Researcher: The target is a thiol-disulfide isomerase or thioredoxin from Tenacibaculum, possibly just one domain of it.

Target sequence: MKRILVFTALLTVSSLLKAQTVVYTSNGNEMMSELSFKKERDIIKKKFSKIFKKEMFVGTKIKKIERRNDSIIHFISFDVKDKKSKKSKMESLLGKEFPNFKFKDITGKEISLESLKGKPTLINFWFTKCPPCIDEMPHLNKLKKKYNNSMNFISMTYENKDAVNKFLSKKEFNFKHIVDVKEFTDKLEIESFPLNVFLDENLKIKVLESGLPYQRVNGKMVIKSADSFEDIIKTLNIK

Starting binder, a 69-residue minibinder: MKFSFHSDSNNPKKIKKEIKILFKELKKVLPEEEVNEYEKKFKESGLKSPGELKSWLPWLARLYIVASS

A model of the two together, with the target as the first chain:
Amino acid sequence: MKRILVFTALLTVSSLLKAQTVVYTSNGNEMMSELSFKKERDIIKKKFSKIFKKEMFVGTKIKKIERRNDSIIHFISFDVKDKKSKKSKMESLLGKEFPNFKFKDITGKEISLESLKGKPTLINFWFTKCPPCIDEMPHLNKLKKKYNNSMNFISMTYENKDAVNKFLSKKEFNFKHIVDVKEFTDKLEIESFPLNVFLDENLKIKVLESGLPYQRVNGKMVIKSADSFEDIIKTLNIK
Amino acid sequence: MKFSFHSDSNNPKKIKKEIKILFKELKKVLPEEEVNEYEKKFKESGLKSPGELKSWLPWLARLYIVASS
């Protein structure tokens, strides 16, 4: 009787140690169980369905997956839609080489995908009438100033040179600017801005981020820091 | 919190209606003066294409979630 109980206890402990648990997070600071994640998704669905007086759908965008001893961590964001949709084109490219291109920046200098190899790259997709794009630019400029020697910083927009030059006459945005790329952004199915694409030195897509997060500070909605992007940059520069 | 909203419509009138609904909800959780500035920027943008209009939805929805949490 004692030997059977000890054998059973060892088997159950061994089985539990082999199990991997899926957990969900947006920033790595708070972890959600699968049950809590489904409850949060349902809360968001009900809230927006009430706002729009119709059934809304809540998708999940996976930014990256990390594996640890006893868990698989999904870094996610929620995506509310008026229709069920498939995984985005850009999400299907996670871990793959960024699509080939050869363009000139607004100064006439050639920038090709090949020319970026050997350094990590941030590609920012934007347009001049995009408030969250504009709100993050001061923080992006600080990141470029700090990391310019070890990283490439490029922007892309479907807008033409004249529109971008007019914008830059009023607002500081210190990236290398590629313009007139509507065909390229349409091919990639990029419809939501900003989109920040982080490439490693081998031109692989490592992270997809929307804009920097807003916080409520003194009753106002502001972007307080670029810490989330700086953490990504530090990871990419560790070789 | 990372959050977005996407409309699958290519009808500019429908997308503008969704944007206006979000402005109304934002006035419940933010000072009206702050939301009025967002509405002014939207009106002054003169955006007409579905793609450009759609880009406002995830931003406004994100502001709403942050402000209401």

What does the site look like?

Modeller: The target offers an exposed strand around F78 to V80, a hydrophobic helix face with F48, I51 and F52, and a region spanning F127, P131, Y214 and M221. All structures and outcomes here are computed from modelled complexes, not measured. Each trial mutates the incumbent, the best binder so far.

Researcher: The first trial is H6R/E18R/W56M/A67W. What happens?

Modeller: It is predicted to be severely damaging. R6 forms a salt bridge with target D79 but sits near the like-charged K81. R18 swaps attraction to target K54 for attraction to D82, while binder K14 loses its own bridge to D82. M56 still touches target P131, and W67 adds packing on R216 and M221. No single culprit emerges.

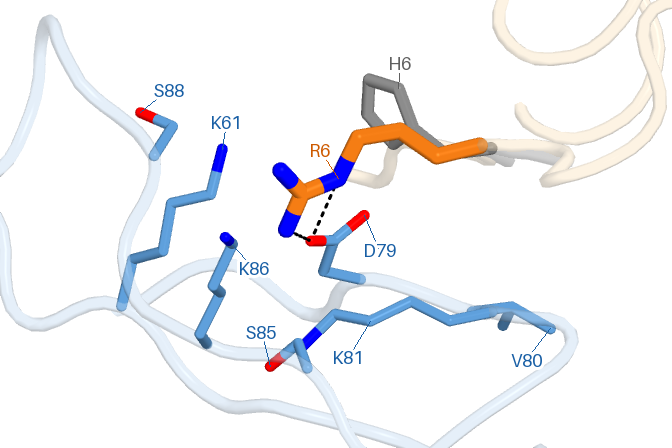
H6R near target D79 and K81, with the old side chain gray, the new one orange and target residues blue. Here and below, any dashes link polar atoms that lie close in one sampled model; a bond that most other predictions lack is treated as absent in the text.

Researcher: And S45G/I65L/V66P?

Modeller: That is expected to hurt badly. G45 keeps a backbone hydrogen bond to target K129 but loses packing there, and L65 only grazes target F48. P66 still meets target M221, but proline lacks the amide hydrogen a helix needs, so it may distort the binder's third helix.

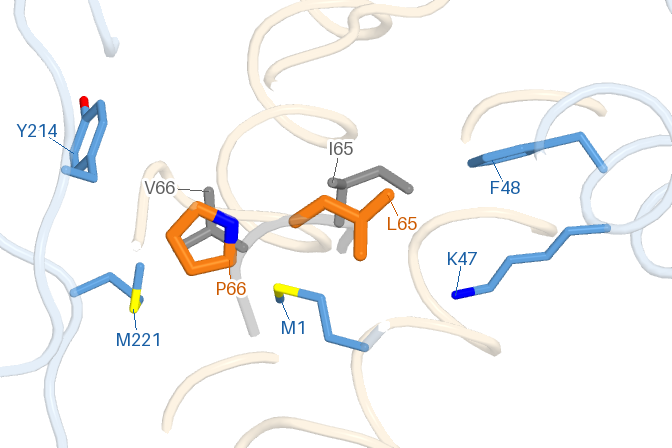
V66P and I65L with target K47, F48, Y214 and M221.

Researcher: What about D8E/S45D/L63W?

Modeller: The prediction is that it is damaging. E8 eases a like-charge encounter with target D82, and W63 retains packing on Y214 and M221. However, the hydrogen bonds from binder position 45 to target K129 and from binder S55 to target E191 disappear, which may contribute.

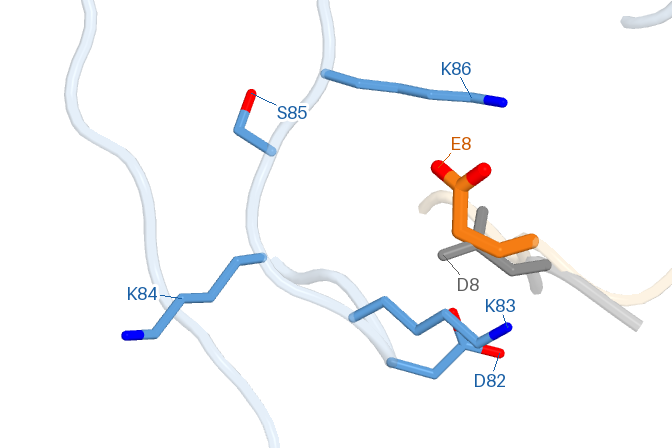
D8E beside target D82 and K83.

Researcher: How does K2H/W59G fare?

Modeller: It is expected to hurt. H2 gives up a salt bridge with target E209. Binder W59 covers target P131, P132 and Y214 and hydrogen-bonds to that tyrosine, whereas glycine makes no lasting contact. Losing the large ring is the likelier cause, though it is not isolated.

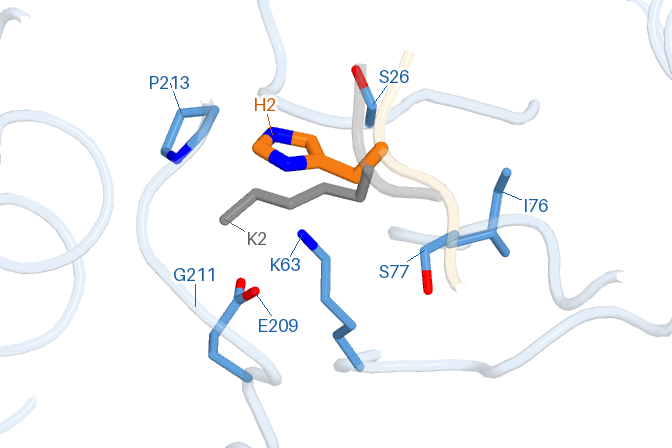
K2H near target K63, S77 and E209.

Researcher: What does I21M/W56F do?

Modeller: It is predicted to be advantageous and becomes the incumbent. M21 still lies against target I51 and F52, and F56 against P131. Binder L30 and E34 gain packing and a salt bridge with target R216, but some strand hydrogen bonds go, so the contacts give no clear explanation.

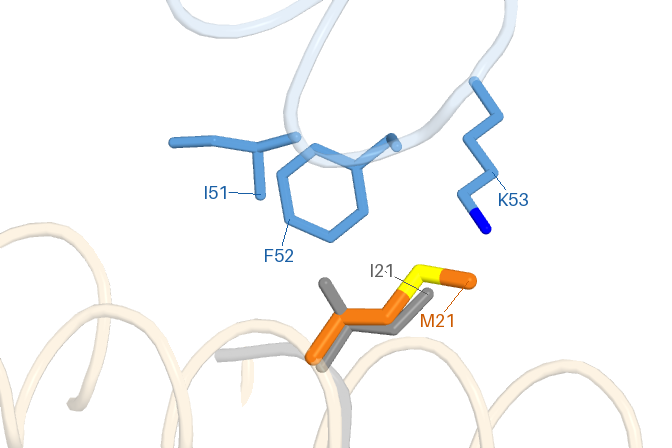
I21M beside target I51 and F52.

Researcher: What happens with L22D/L47Y?

Modeller: This pair is predicted to be damaging. D22 stays near target I51 but leaves F52, putting a charge by a hydrophobic surface that probably suits leucine better. Y47 loses the leucine's contacts with target F127 and K129.

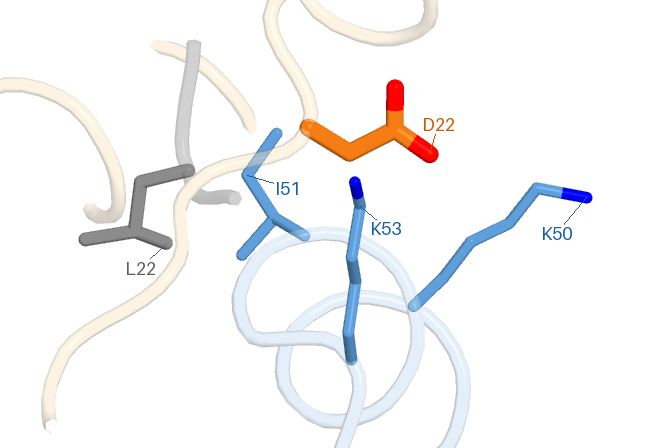
L22D near target K50, I51 and K53, with the old binder superimposed on the new pose.

Researcher: And F3H/K14R/L30P/F56W?

Modeller: The expected damage is large. Binder F3 nestles against target I44, F78 and V80, while the more polar H3 finds no stable contact, a plausible cause. R14 remains near the like-charged target K54, P30 trades packing on R216 for a backbone hydrogen bond, and W56 keeps touching P131.

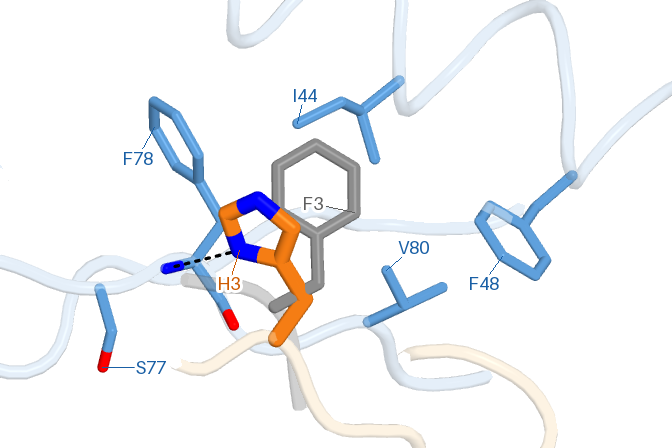
F3H among target I44, F48, F78 and V80.

Researcher: How about E18M/M21I/S55T/R62Q?

Modeller: These are expected to help, and all are carried forward. M18 keeps packing on target F52, shedding both a salt bridge with K54 and repulsion from D82. T55 loses a hydrogen bond to target F193 but touches C130 as well as F127. Nonpolar bulk may suit both spots. The restored I21 keeps the same partners, and position 62 has little target contact either way.

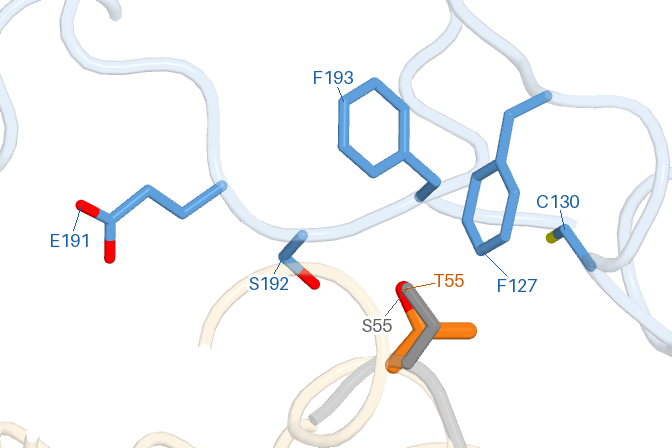
S55T near target F127, C130 and F193.

Researcher: What comes of K14D/M18Q/L47W?

Modeller: It is predicted to be tolerated, with no gain, so the incumbent stays. D14 removes repulsion from target K54, and Q18 touches F52 while hydrogen-bonding to D82. W47 loses target F127 and K129, as tyrosine does, suggesting those contacts are dispensable or compensated here.

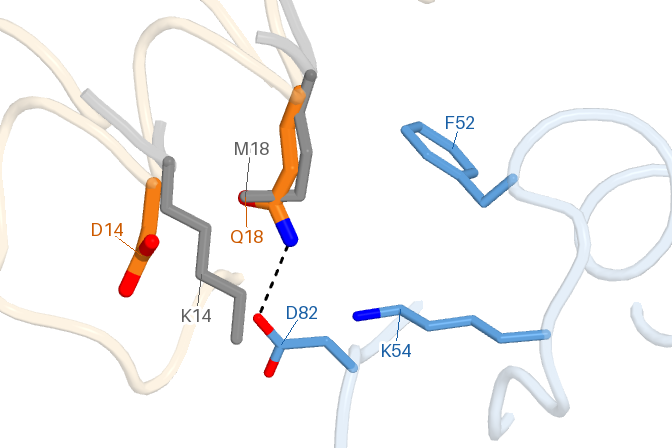
M18Q and K14D with target F52, K54 and D82.

Researcher: And K2E/S7T/I65F?

Modeller: No real change is predicted, and the set is not kept. E2 bridges to target K63 but lies near the acidic E209 and loses hydrogen bonds to S26, S210 and G211. T7 preserves a hydrogen bond to target D82. F65 leaves target F48, which binder Y64 now touches, perhaps compensating.

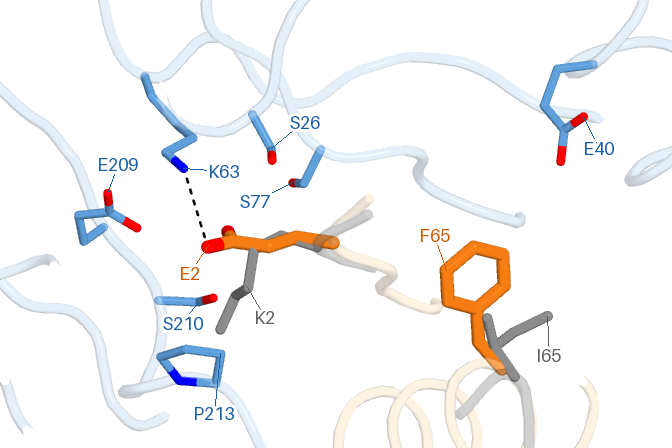
K2E and I65F with target S26, E40, K63 and E209.

Researcher: What about K2E/F3I/D8S?

Modeller: That combination is predicted to be advantageous and becomes the incumbent. E2 again bridges to target K63, this time retaining hydrogen bonds to S26 and S210. I3 loses target I44 but holds F48, F78 and V80. S8 keeps the backbone hydrogen bond to target D82 without an acidic side chain, and packs on K83. Since K2E also appears in a neutral trial, it cannot take the credit alone.

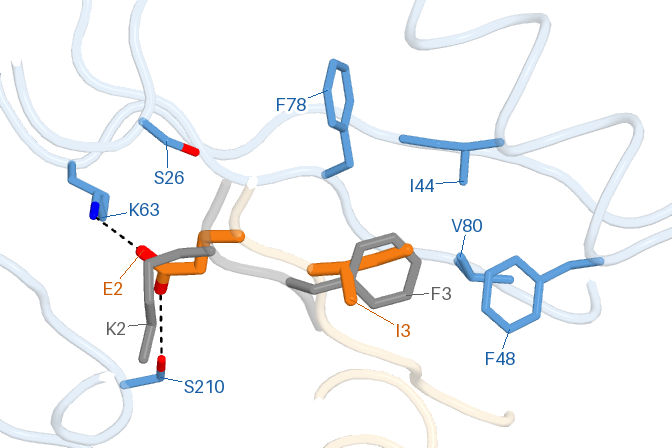
K2E and F3I with target F48, K63, F78 and V80.

Researcher: How does S4T/S9T/E52R/F56I do?

Modeller: It is expected to be neutral and is not adopted. T4 preserves backbone pairing with target F78 and V80 and adds packing on K61 and D79, while T9 stays peripheral. R52 hydrogen-bonds to target Y158 just as glutamate does, and I56 still meets P131, so an aromatic ring seems unnecessary there.

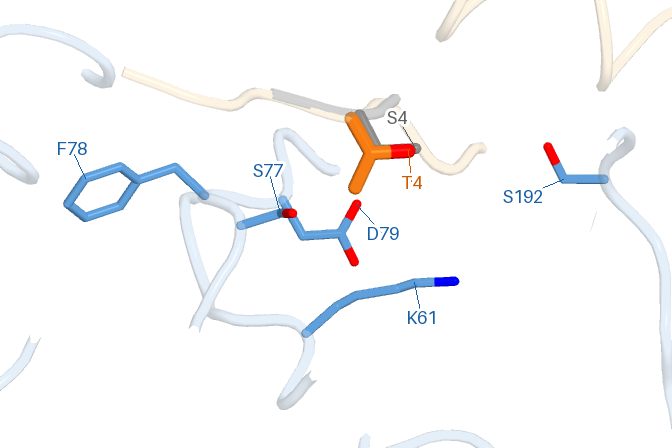
S4T beside target K61, F78 and D79.

Researcher: And G51S/F56W?

Modeller: The pair is predicted to be tolerated, leaving the incumbent in place. S51, like glycine, hardly reaches target E191, and W56 packs on P131. The salt bridges from binder E34 to target R216 and binder K54 to target E191 vanish without evident cost.

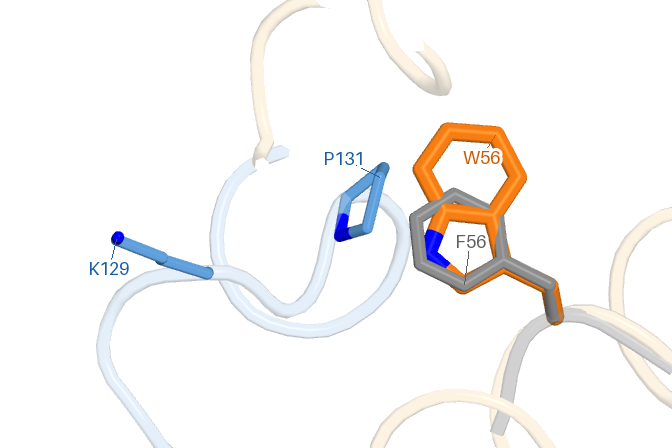
F56W near target K129 and P131.

Researcher: What does S4T/S9E/G51S bring?

Modeller: It is expected neither to help nor to hurt, so nothing is kept. T4 adds a hydrogen bond to target D79, S51 now touches E191, and E9 only brushes D82. These small additions seem to matter little.

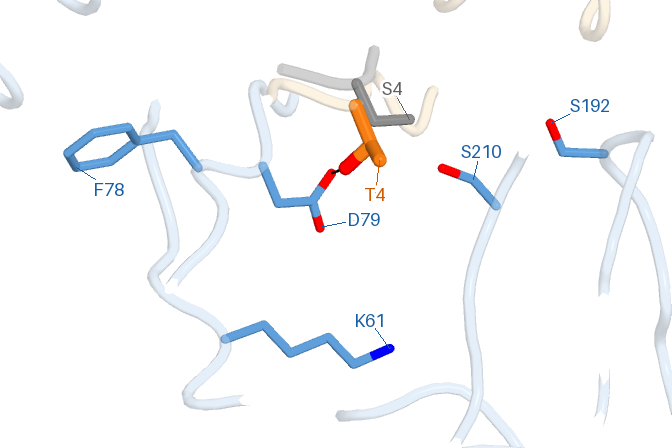
S4T with target K61, F78 and D79.

Researcher: What about I3M/S45A/G51S?

Modeller: The prediction is again that it is tolerated, and the incumbent stands. M3 exchanges target V80 for I44 while holding F48 and F78, consistent with a patch that accepts several hydrophobic shapes. A45 replaces a hydrogen bond to target K129 with packing, and S51 makes little contact.

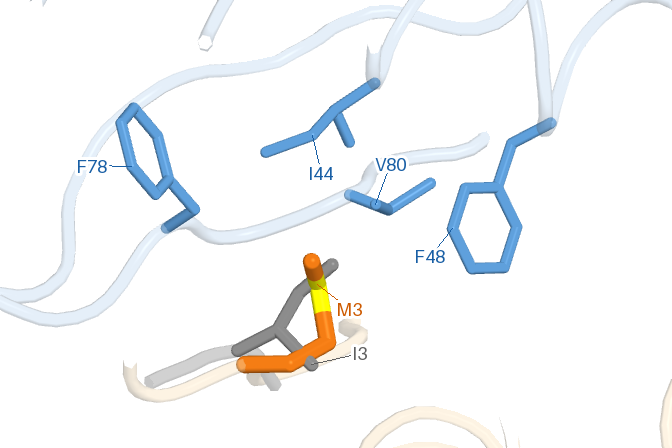
I3M among target I44, F48, F78 and V80.

Researcher: And E2S/F5W/L63M?

Modeller: That is expected to hurt. S2 keeps only backbone pairing with target F78, losing K63, S26, S77 and S210. W5 has the same partners as phenylalanine, but binder I3 loses target F48, possibly through crowding. M63 keeps target M221 but loses packing on Y214. Any of these could contribute.

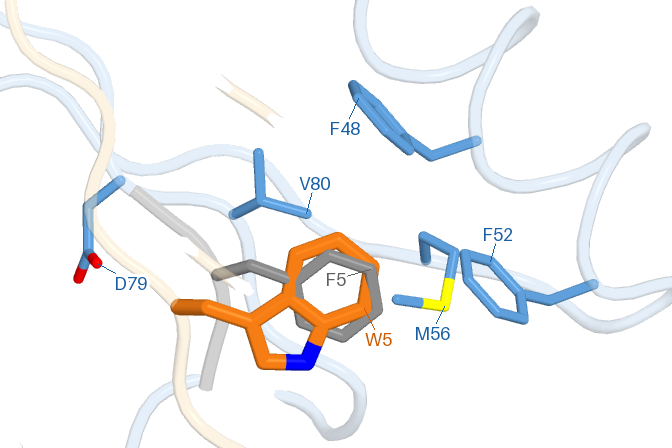
F5W against target F48, F52, M56 and V80.

Researcher: How does S9V/P31T/E34D fare?

Modeller: It is predicted to be tolerated but no better, and is not kept. V9 and T31 have little or no target contact. The shorter D34 switches its salt bridge from target R216 to K220 and loses a hydrogen bond to M221, so this basic loop seems to offer alternative partners.

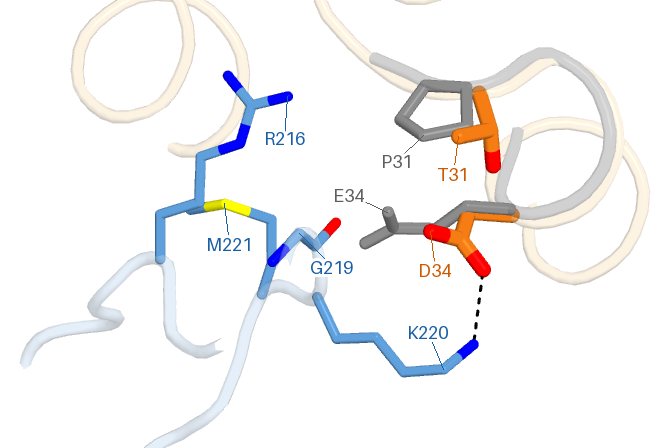
E34D and P31T near target R216, K220 and M221.

Researcher: Which design is best overall?

Modeller: The one carrying K2E/F3I/D8S/E18M/S55T/W56F/R62Q relative to the start. It is predicted to be far better, with a confidently modelled interface.

Final sequence: MEISFHSSSNNPKKIKKMIKILFKELKKVLPEEEVNEYEKKFKESGLKSPGELKTFLPWLAQLYIVASS

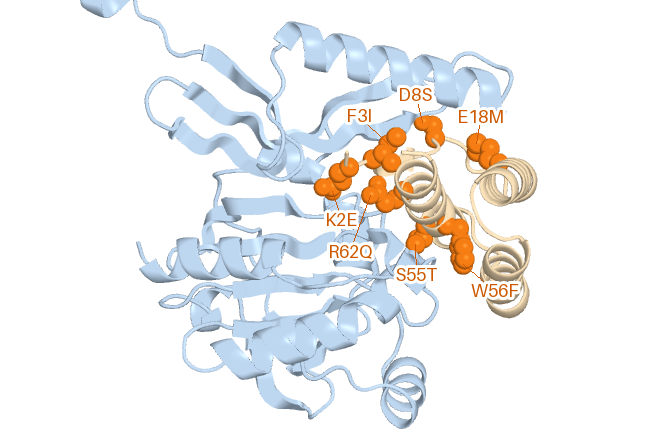
The final complex, with the target pale blue, the binder pale orange and side chains that differ from the start as orange spheres.

Researcher: So what does this target want from a binder?

Modeller: The predictions favor a strand, binder positions 2 to 6, paired with target F78 and V80. It carries a hydrophobic residue at 3, phenylalanine at 5, and glutamate at 2 reaching target K63. Binder M18, I21, L22 and Y64 cover the target's I51 and F52 surface. On the third helix, they favor threonine at 55 by target F127, a hydrophobic residue at 56 on P131, tryptophan at 59 across P131, P132 and Y214, and L63 and V66 against M221.

Binder positions 4, 9, 34, 51 and 52 look permissive. The changes to avoid appear to be histidine at 3, aspartate at 22, glycine at 59 and proline at 66, although each is seen only alongside other mutations.